Mutations in a minibinder against a Lysinibacillus RCK C-terminal domain-containing protein

The target was an RCK C-terminal domain-containing protein from Lysinibacillus, possibly represented here by a single domain. Its site combined nonpolar strand residues with polar loops and a short helical stretch bearing a tryptophan.

Target sequence: MQDLEIVEASKGSGVIIKSYEMAARFVRQFQDVQSVHELQNELLISIQKQQQELLHLQEKTKQLISRTEHFRSVNPFIPYQIEMTADSPCIHHTLQELNFWQNTSSTIVGIRRGNELLLSPGPYASIEEGDIIYFIGNDESLGRVQSFLYPN

Starting binder, 71 residues in three helices: SNEDRAQAIYISFVKILKRLIKKNGKKNAEEIFLEVFAAFLEALEKVLPDEEQKEQKLKAFAVSYFLILKQ

In silico complex, binder last:
Amino acid sequence: MQDLEIVEASKGSGVIIKSYEMAARFVRQFQDVQSVHELQNELLISIQKQQQELLHLQEKTKQLISRTEHFRSVNPFIPYQIEMTADSPCIHHTLQELNFWQNTSSTIVGIRRGNELLLSPGPYASIEEGDIIYFIGNDESLGRVQSFLYPN
Amino acid sequence: SNEDRAQAIYISFVKILKRLIKKNGKKNAEEIFLEVFAAFLEALEKVLPDEEQKEQKLKAFAVSYFLILKQ
Repeated sequence: MQDLEIVEASKGSGVIIKSYEMAARFVRQFQDVQSVHELQNELLISIQKQQQELLHLQEKTKQLISRTEHFRSVNPFIPYQIEMTADSPCIHHTLQELNFWQNTSSTIVGIRRGNELLLSPGPYASIEEGDIIYFIGNDESLGRVQSFLYPN
Repeated sequence: SNEDRAQAIYISFVKILKRLIKKNGKKNAEEIFLEVFAAFLEALEKVLPDEEQKEQKLKAFAVSYFLILKQ
């Protein structure tokens, strides 16, 4: 399936070569970063299960997460995240109503709601209190998204 | 607008990617991703003239791929 479909879909030779090179680059960069992020999450969960016994393990985990947040800021393939609270006037509005992409120049890749991830939410998906919004953008995107979601 | 079409294309291709990976298994996921990525890039080139905006959607698509794998 893939070999034949790749050949048939790839009649524009320059687009196809560029596409595979870009895809391979994105995959490699993302995989390097994701393995660190996964390890941190596993450590955090483990410490939380032991939390009635020791407070120092939780503090060391928070320090590790903080260092990973710095690592995220230098790698463009780690999505930014922001938590939604009741203070935001955007609560209960759909992404279409908010015109999020045009107002922030950012792309939402997912919304975590409780234990579920709403992958690439459509225009009718709403933002609710407690959601964690994962998004991709440029160097200024976090500031623009923060200002849009939490205007003063 | 071209930006609204690009957003719809991104959402649609992520849904296609997720469906294909579920049907064919994670062992084939990278080959599926490369095929769908090429089609996605071709579709984006028709509606987004700005290279920065295209690159942002391509990055978002790659991140979506890894989010699919972690589910």

All structures and binding outcomes were computed, and none came from an assay. Each trial was compared with the working design, the best one up to that point.

Initially, binder helix 1 lay against target W101, Q102, T107, L119 and S120. In helix 3, Q56 and K57 hydrogen-bonded to target T107, while V63, L67 and I68 covered a nonpolar patch that included target F77, V109 and L119.

Trial 1. F66L was predicted to make the binder more potent. In helix 3, F66 had made no steady target contact, and L66 only grazed target F77. The pose shifted, so the smaller side chain may have let the helix settle differently, but its own contacts explained little. The mutation was kept.

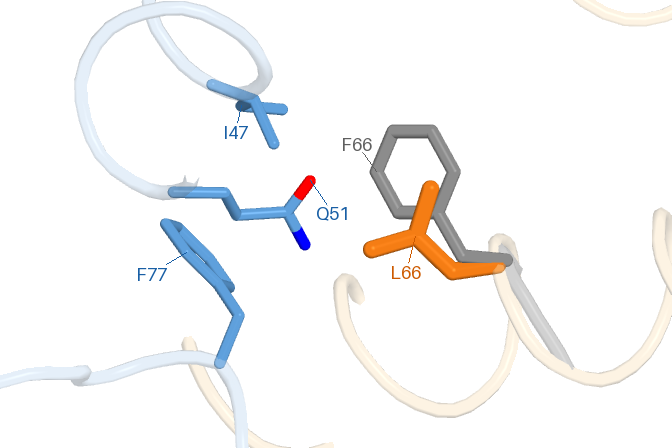
F66L near target I47, Q51 and F77, with the old side chain in gray (laid onto the new pose), the new one in orange and target residues in blue. Throughout, dashed lines are the polar contacts of just the one model drawn; a bond that most other predictions lack is treated as absent in the text.

Trial 2. When K18R+F37D was introduced, modelled binding improved. Position 18 in helix 1 brushed target L119 as either residue. In helix 2, D37 formed a salt bridge with target R67, where F37 had lacked a steady partner. The pose moved, binder E30 paired with target R72, and binder Y65 and L66 packed against target F71. Charge pairing plausibly helped, although neither mutation was tested alone. Both were carried forward.

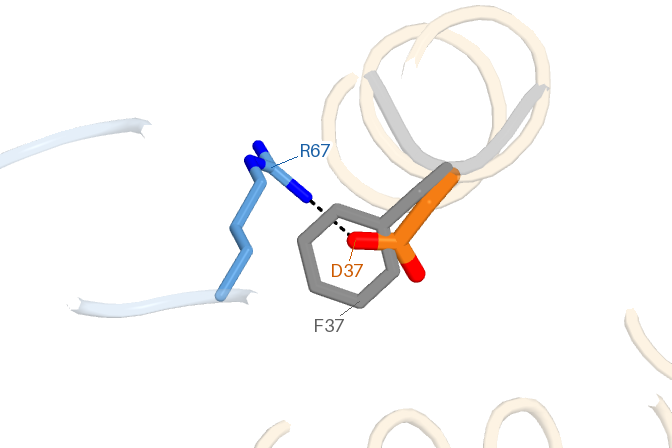
F37D beside target R67.

Trial 3. In the V63I+Y65M variant, predicted recognition of the target about equalled that of the working design. In helix 3, the larger I63 retained valine's contacts with target V109 and I136 and added F77 and P79. M65 lay on target F71, as tyrosine had. Binder L66 and L67 gained packing, but binder E52 lost its hydrogen bond to target N138, perhaps offsetting the gains. The pair was not adopted.

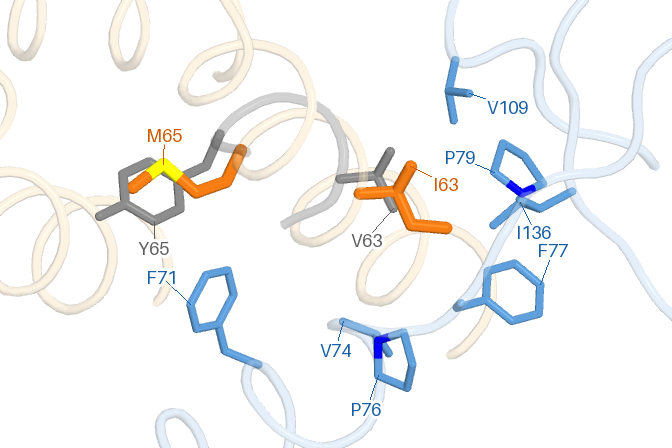
V63I+Y65M with target F71, F77, P79, V109 and I136.

Trial 4. Given L66P+L67I, computed binding dropped sharply, and the binder could not be placed reliably. L66 had rested on target F71, and L67 on target L117 and L119. Proline lacks the amide hydrogen needed within a helix and probably distorted helix 3, though the branched isoleucine may also have fitted poorly. Both were discarded.

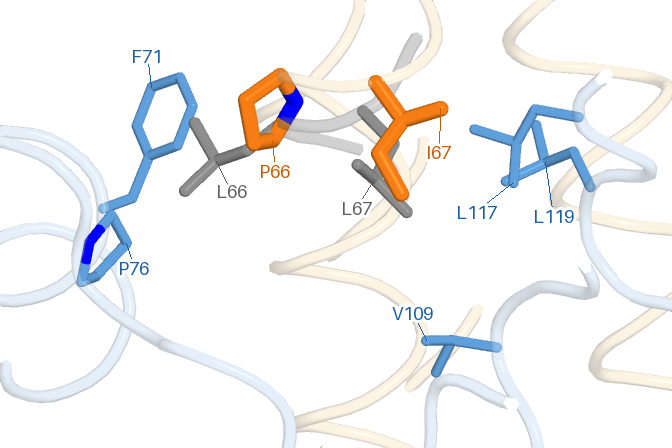
L66P+L67I near target F71, V109, L117 and L119.

Trial 5. K59F+A60E was predicted to leave the binder far less potent, with no dependable pose. In helix 3, K59 had only skimmed target H70 and I136, whereas A60 had packed against target T107 and I136. A space suited to a methyl group may not have accommodated glutamate, but the phenylalanine could also have contributed. The working design was unchanged.

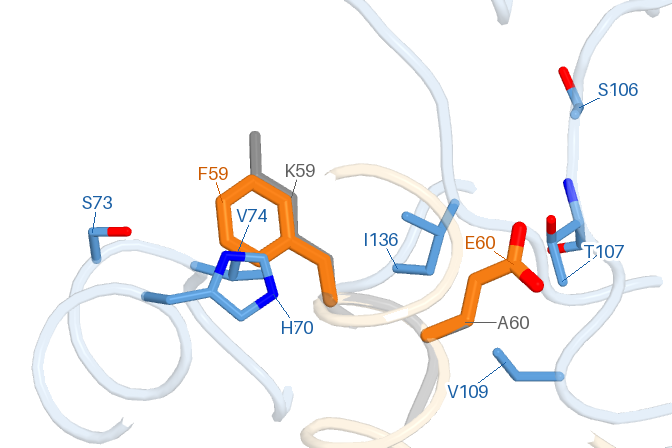
K59F+A60E laid onto the earlier pose, near target H70, T107 and I136.

Trial 6. With Q7N+A62V introduced, predicted binding improved. In helix 1, Q7 had been marginally in contact with target T107 and P121, and the shorter N7 packed against target W101. In helix 3, A62 had grazed target F71, and V62 settled on target F77, a suitable aromatic partner for its methyl groups. Either contact may have outweighed the loss of packing between binder L66 and target F71. Both mutations were retained.

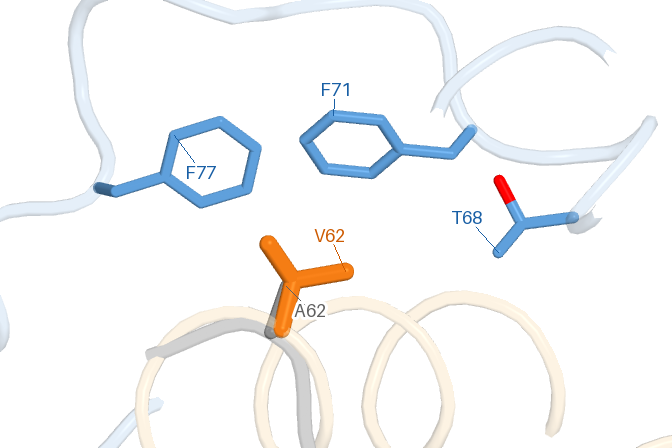
A62V with target T68, F71 and F77.

Trial 7. In the Y10F+K59R variant, modelled recognition was poorer. In helix 1, F10 kept tyrosine's packing on target T107 but lost that on S120. K59 had by then been lying on target F71, F77 and I136. In a shifted pose, R59 packed on target P76 and I136 and hydrogen-bonded to the backbone of P76 and G137. Removing the tyrosine hydroxyl may have cost more than these bonds supplied. Neither change was kept.

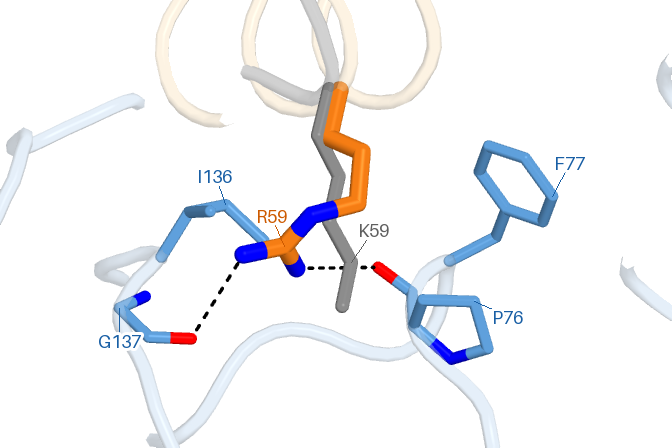
K59R with target P76, F77, I136 and G137.

Trial 8. Computed binding, given L34I+A60F, fell steeply, and no credible complex emerged. L34 in helix 2 had contacted target L64. The phenyl ring at binder position 60 probably crowded target T107 and I136, consistent with the earlier glutamate result, although again a second mutation was present. The variant was set aside.

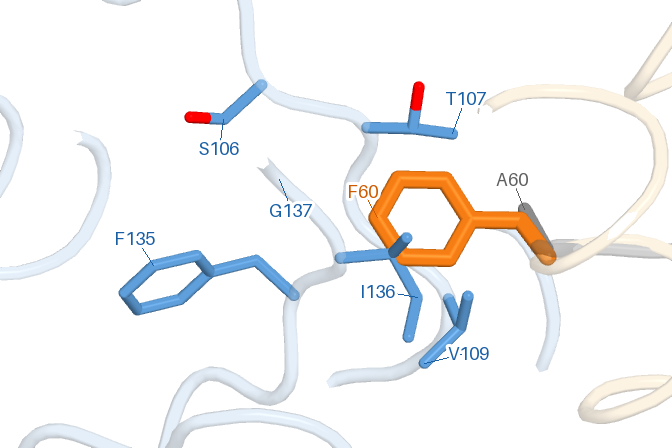
A60F laid onto the earlier pose, near target T107, V109 and I136.

Trial 9. L34E+D37Y was predicted to leave potency about the same. E34 packed on target L64 as leucine had. D37 by then only brushed target R67 and T68, and Y37 instead lay against target I65 as the pose shifted. This face of helix 2 thus appeared to tolerate quite different chemistries. The working design was retained.

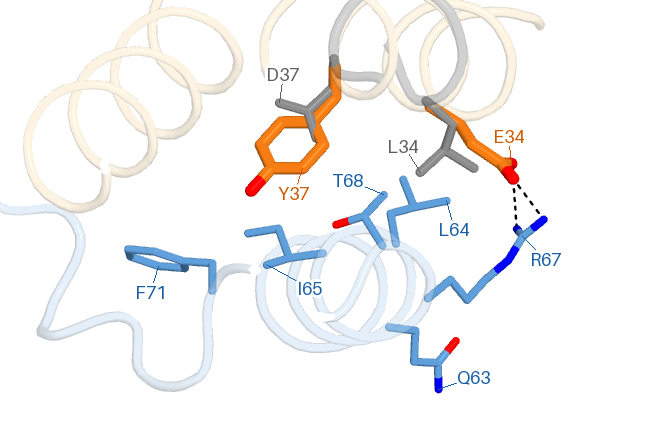
L34E+D37Y with target L64, I65, R67 and T68.

Trial 10. When E3L+K59R was introduced, expected binding stayed about level. Position 3 in helix 1 remained peripheral, grazing target W101 and Q102 in place of W101 and S105. R59 exchanged lysine's packing on target F71 for P76 and hydrogen-bonded to the P76 backbone. The pose shifted, and binder Q53 bonded to the backbone of target S105. This neutral result pointed toward Y10F as the liability in trial 7, without proving it. The pair was not taken up.

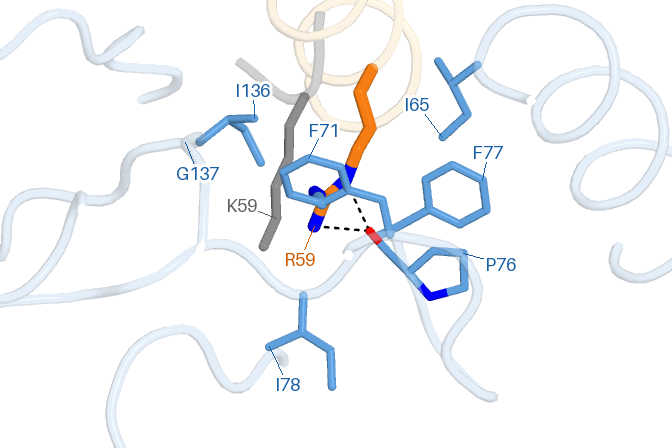
K59R with target F71, P76, F77 and I136.

Trial 11. In the E45H+K54S variant, predicted recognition was far poorer, and the binder's placement became uncertain. Neither E45 in helix 2 nor K54 in helix 3 had steadily touched the target, so contacts did not explain the result. The two charged residues may have supported the binder's own fold. Both were left as they were.

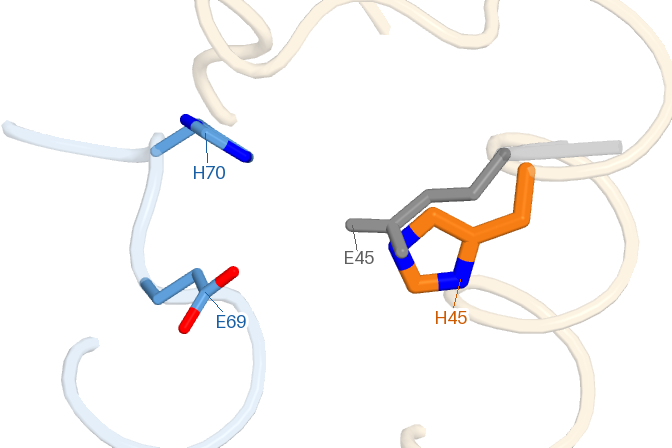
E45H laid onto the earlier pose, near target E69 and H70.

Trial 12. Given E3Y+L34E+K59R+V63T, modelled binding rose. The previously peripheral position 3 now packed on target Q102, while position 34 lost contact with target L64. R59 hydrogen-bonded to the backbone of target P76 and G137 and packed on P76, F77 and I136. T63 kept valine's contacts with target P79 and V109, gave up that with I136, and hydrogen-bonded to the F77 backbone. In the shifted pose, binder Y10 also bonded to target S120, and binder Q56 packed on target S106. Threonine resembles valine in shape but adds a hydroxyl, which plausibly suited this boundary between nonpolar side chains and exposed backbone. No single mutation could be credited, and all four were carried forward.

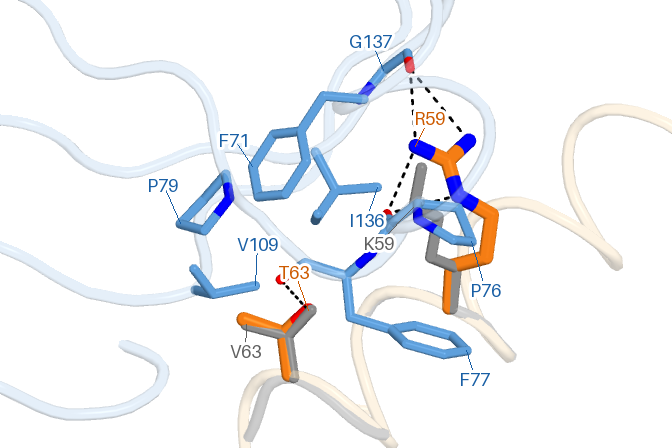
K59R+V63T with target P76, F77, P79, V109, I136 and G137.

Trial 13. V62N was predicted to render the binder much less potent. N62 still lay against target F77, but the pose moved and binder R59 lost both its hydrogen bond and its packing with target P76. A polar amide was probably a poor substitute for valine against the ring. Valine was kept.

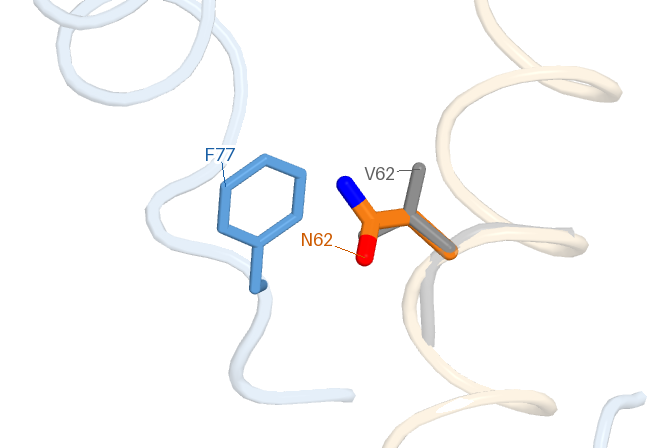
V62N beside target F77.

Trial 14. When V14M+A60M+L67M+I68M was introduced, computed binding weakened greatly, leaving no reliable pose. V14 in helix 1 and L67 and I68 in helix 3 had all packed around target L119, and A60 against target T107 and I136. Methionine preserved nonpolar character but changed shape and added flexibility, suggesting that a close fit mattered. The damage could not be assigned to one position, and all four were dropped.

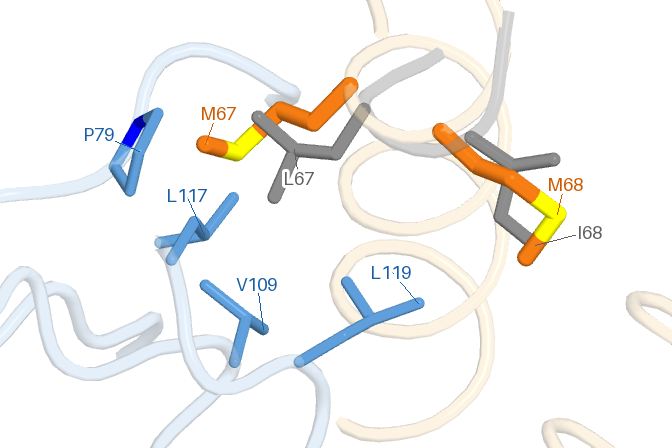
L67M+I68M laid onto the earlier pose, near target V109, L117 and L119.

Trial 15. In the S64E variant, predicted recognition was far poorer, with no convincing bound arrangement. S64 in helix 3 had sat in light contact with target V109, L119 and S120. Glutamate probably forced bulk and charge into a confined, largely nonpolar space, so slight contact did not imply spare room. Serine was retained.

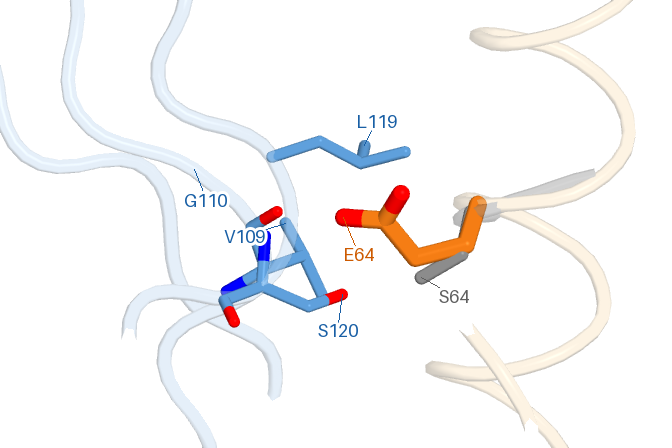
S64E laid onto the earlier pose, near target V109, L119 and S120.

Trial 16. Expected binding, given V62W, dropped. Tryptophan packed on target F77 as valine had, but the pose shifted. Binder R59 lost its hydrogen bond to target P76 and its packing on F77, and binder Y10 lost its bond to target S120. Together with the milder penalty than for asparagine, this suggested that position 62 favored a side chain both nonpolar and compact. The mutation was not kept.

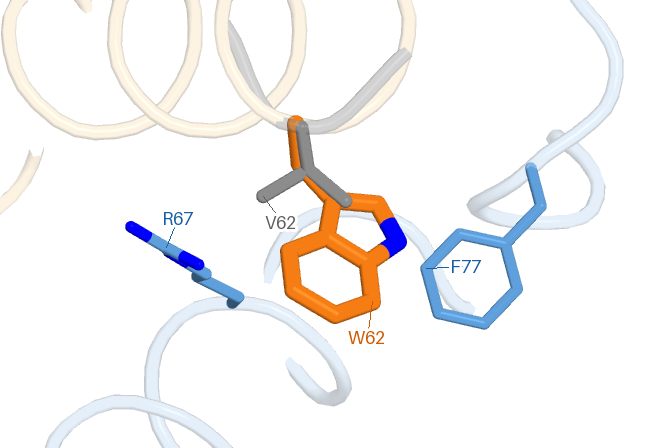
V62W with target R67 and F77.

Trial 17. N7I+R18G+R59Q+I68M was predicted to make the binder far less potent, and no trustworthy pose was obtained. Isoleucine could not reproduce the hydrogen bond N7 had been making to target W101, and the shorter glutamine was unlikely to span target P76 and G137 as R59 had. R18 and I68 had respectively grazed and packed on target L119, and glycine may also have loosened helix 1. These effects were inseparable, and the variant was discarded.

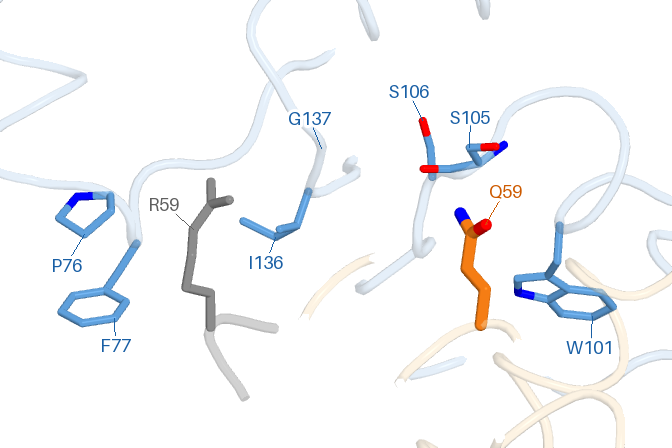
R59Q laid onto the earlier pose, near target P76, F77, I136 and G137.

The best design was that of trial 12, carrying E3Y+Q7N+K18R+L34E+F37D+K59R+A62V+V63T+F66L. It was predicted to bind far better than the starting binder, with a confidently modelled interface.

Final sequence: SNYDRANAIYISFVKILRRLIKKNGKKNAEEIFEEVDAAFLEALEKVLPDEEQKEQKLRAFVTSYLLILKQ

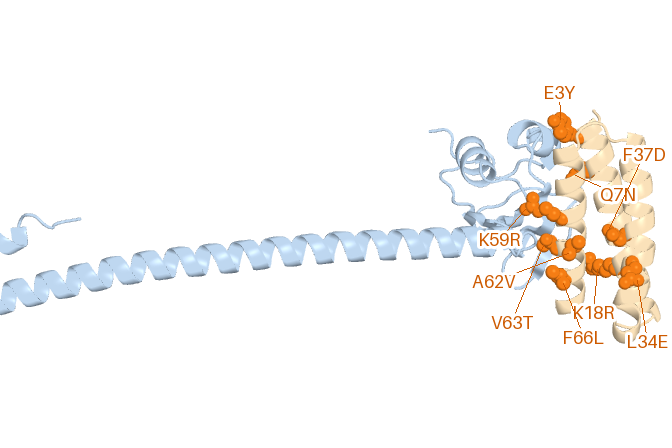
The final complex, with the target in pale blue, the binder in pale orange and side chains that differ from the start as orange spheres.

Overall, the predictions favored an interface carried by binder helices 1 and 3. Its nonpolar part placed V14, L67 and I68 around target L119, and a compact V62 on target F77. Its polar part used Q56 and K57 at target T107, E52 at target N138, and R59 and T63 as hydrogen-bond donors to the target backbone at P76, G137 and F77. Along helix 1, S1 and Y3 met target Q102, the short amide of N7 met target W101, and the Y10 hydroxyl suited target S120. Several of these residues were never varied, or changed only in combination.

The predictions also favored small side chains at binder positions 60 and 64. They argued most directly against glutamate at 64 and asparagine or tryptophan at 62. Combined mutations further cautioned against enlarging A60, placing proline in helix 3, converting the nonpolar contacts wholesale to methionine, or assuming that charged residues outside the interface were dispensable.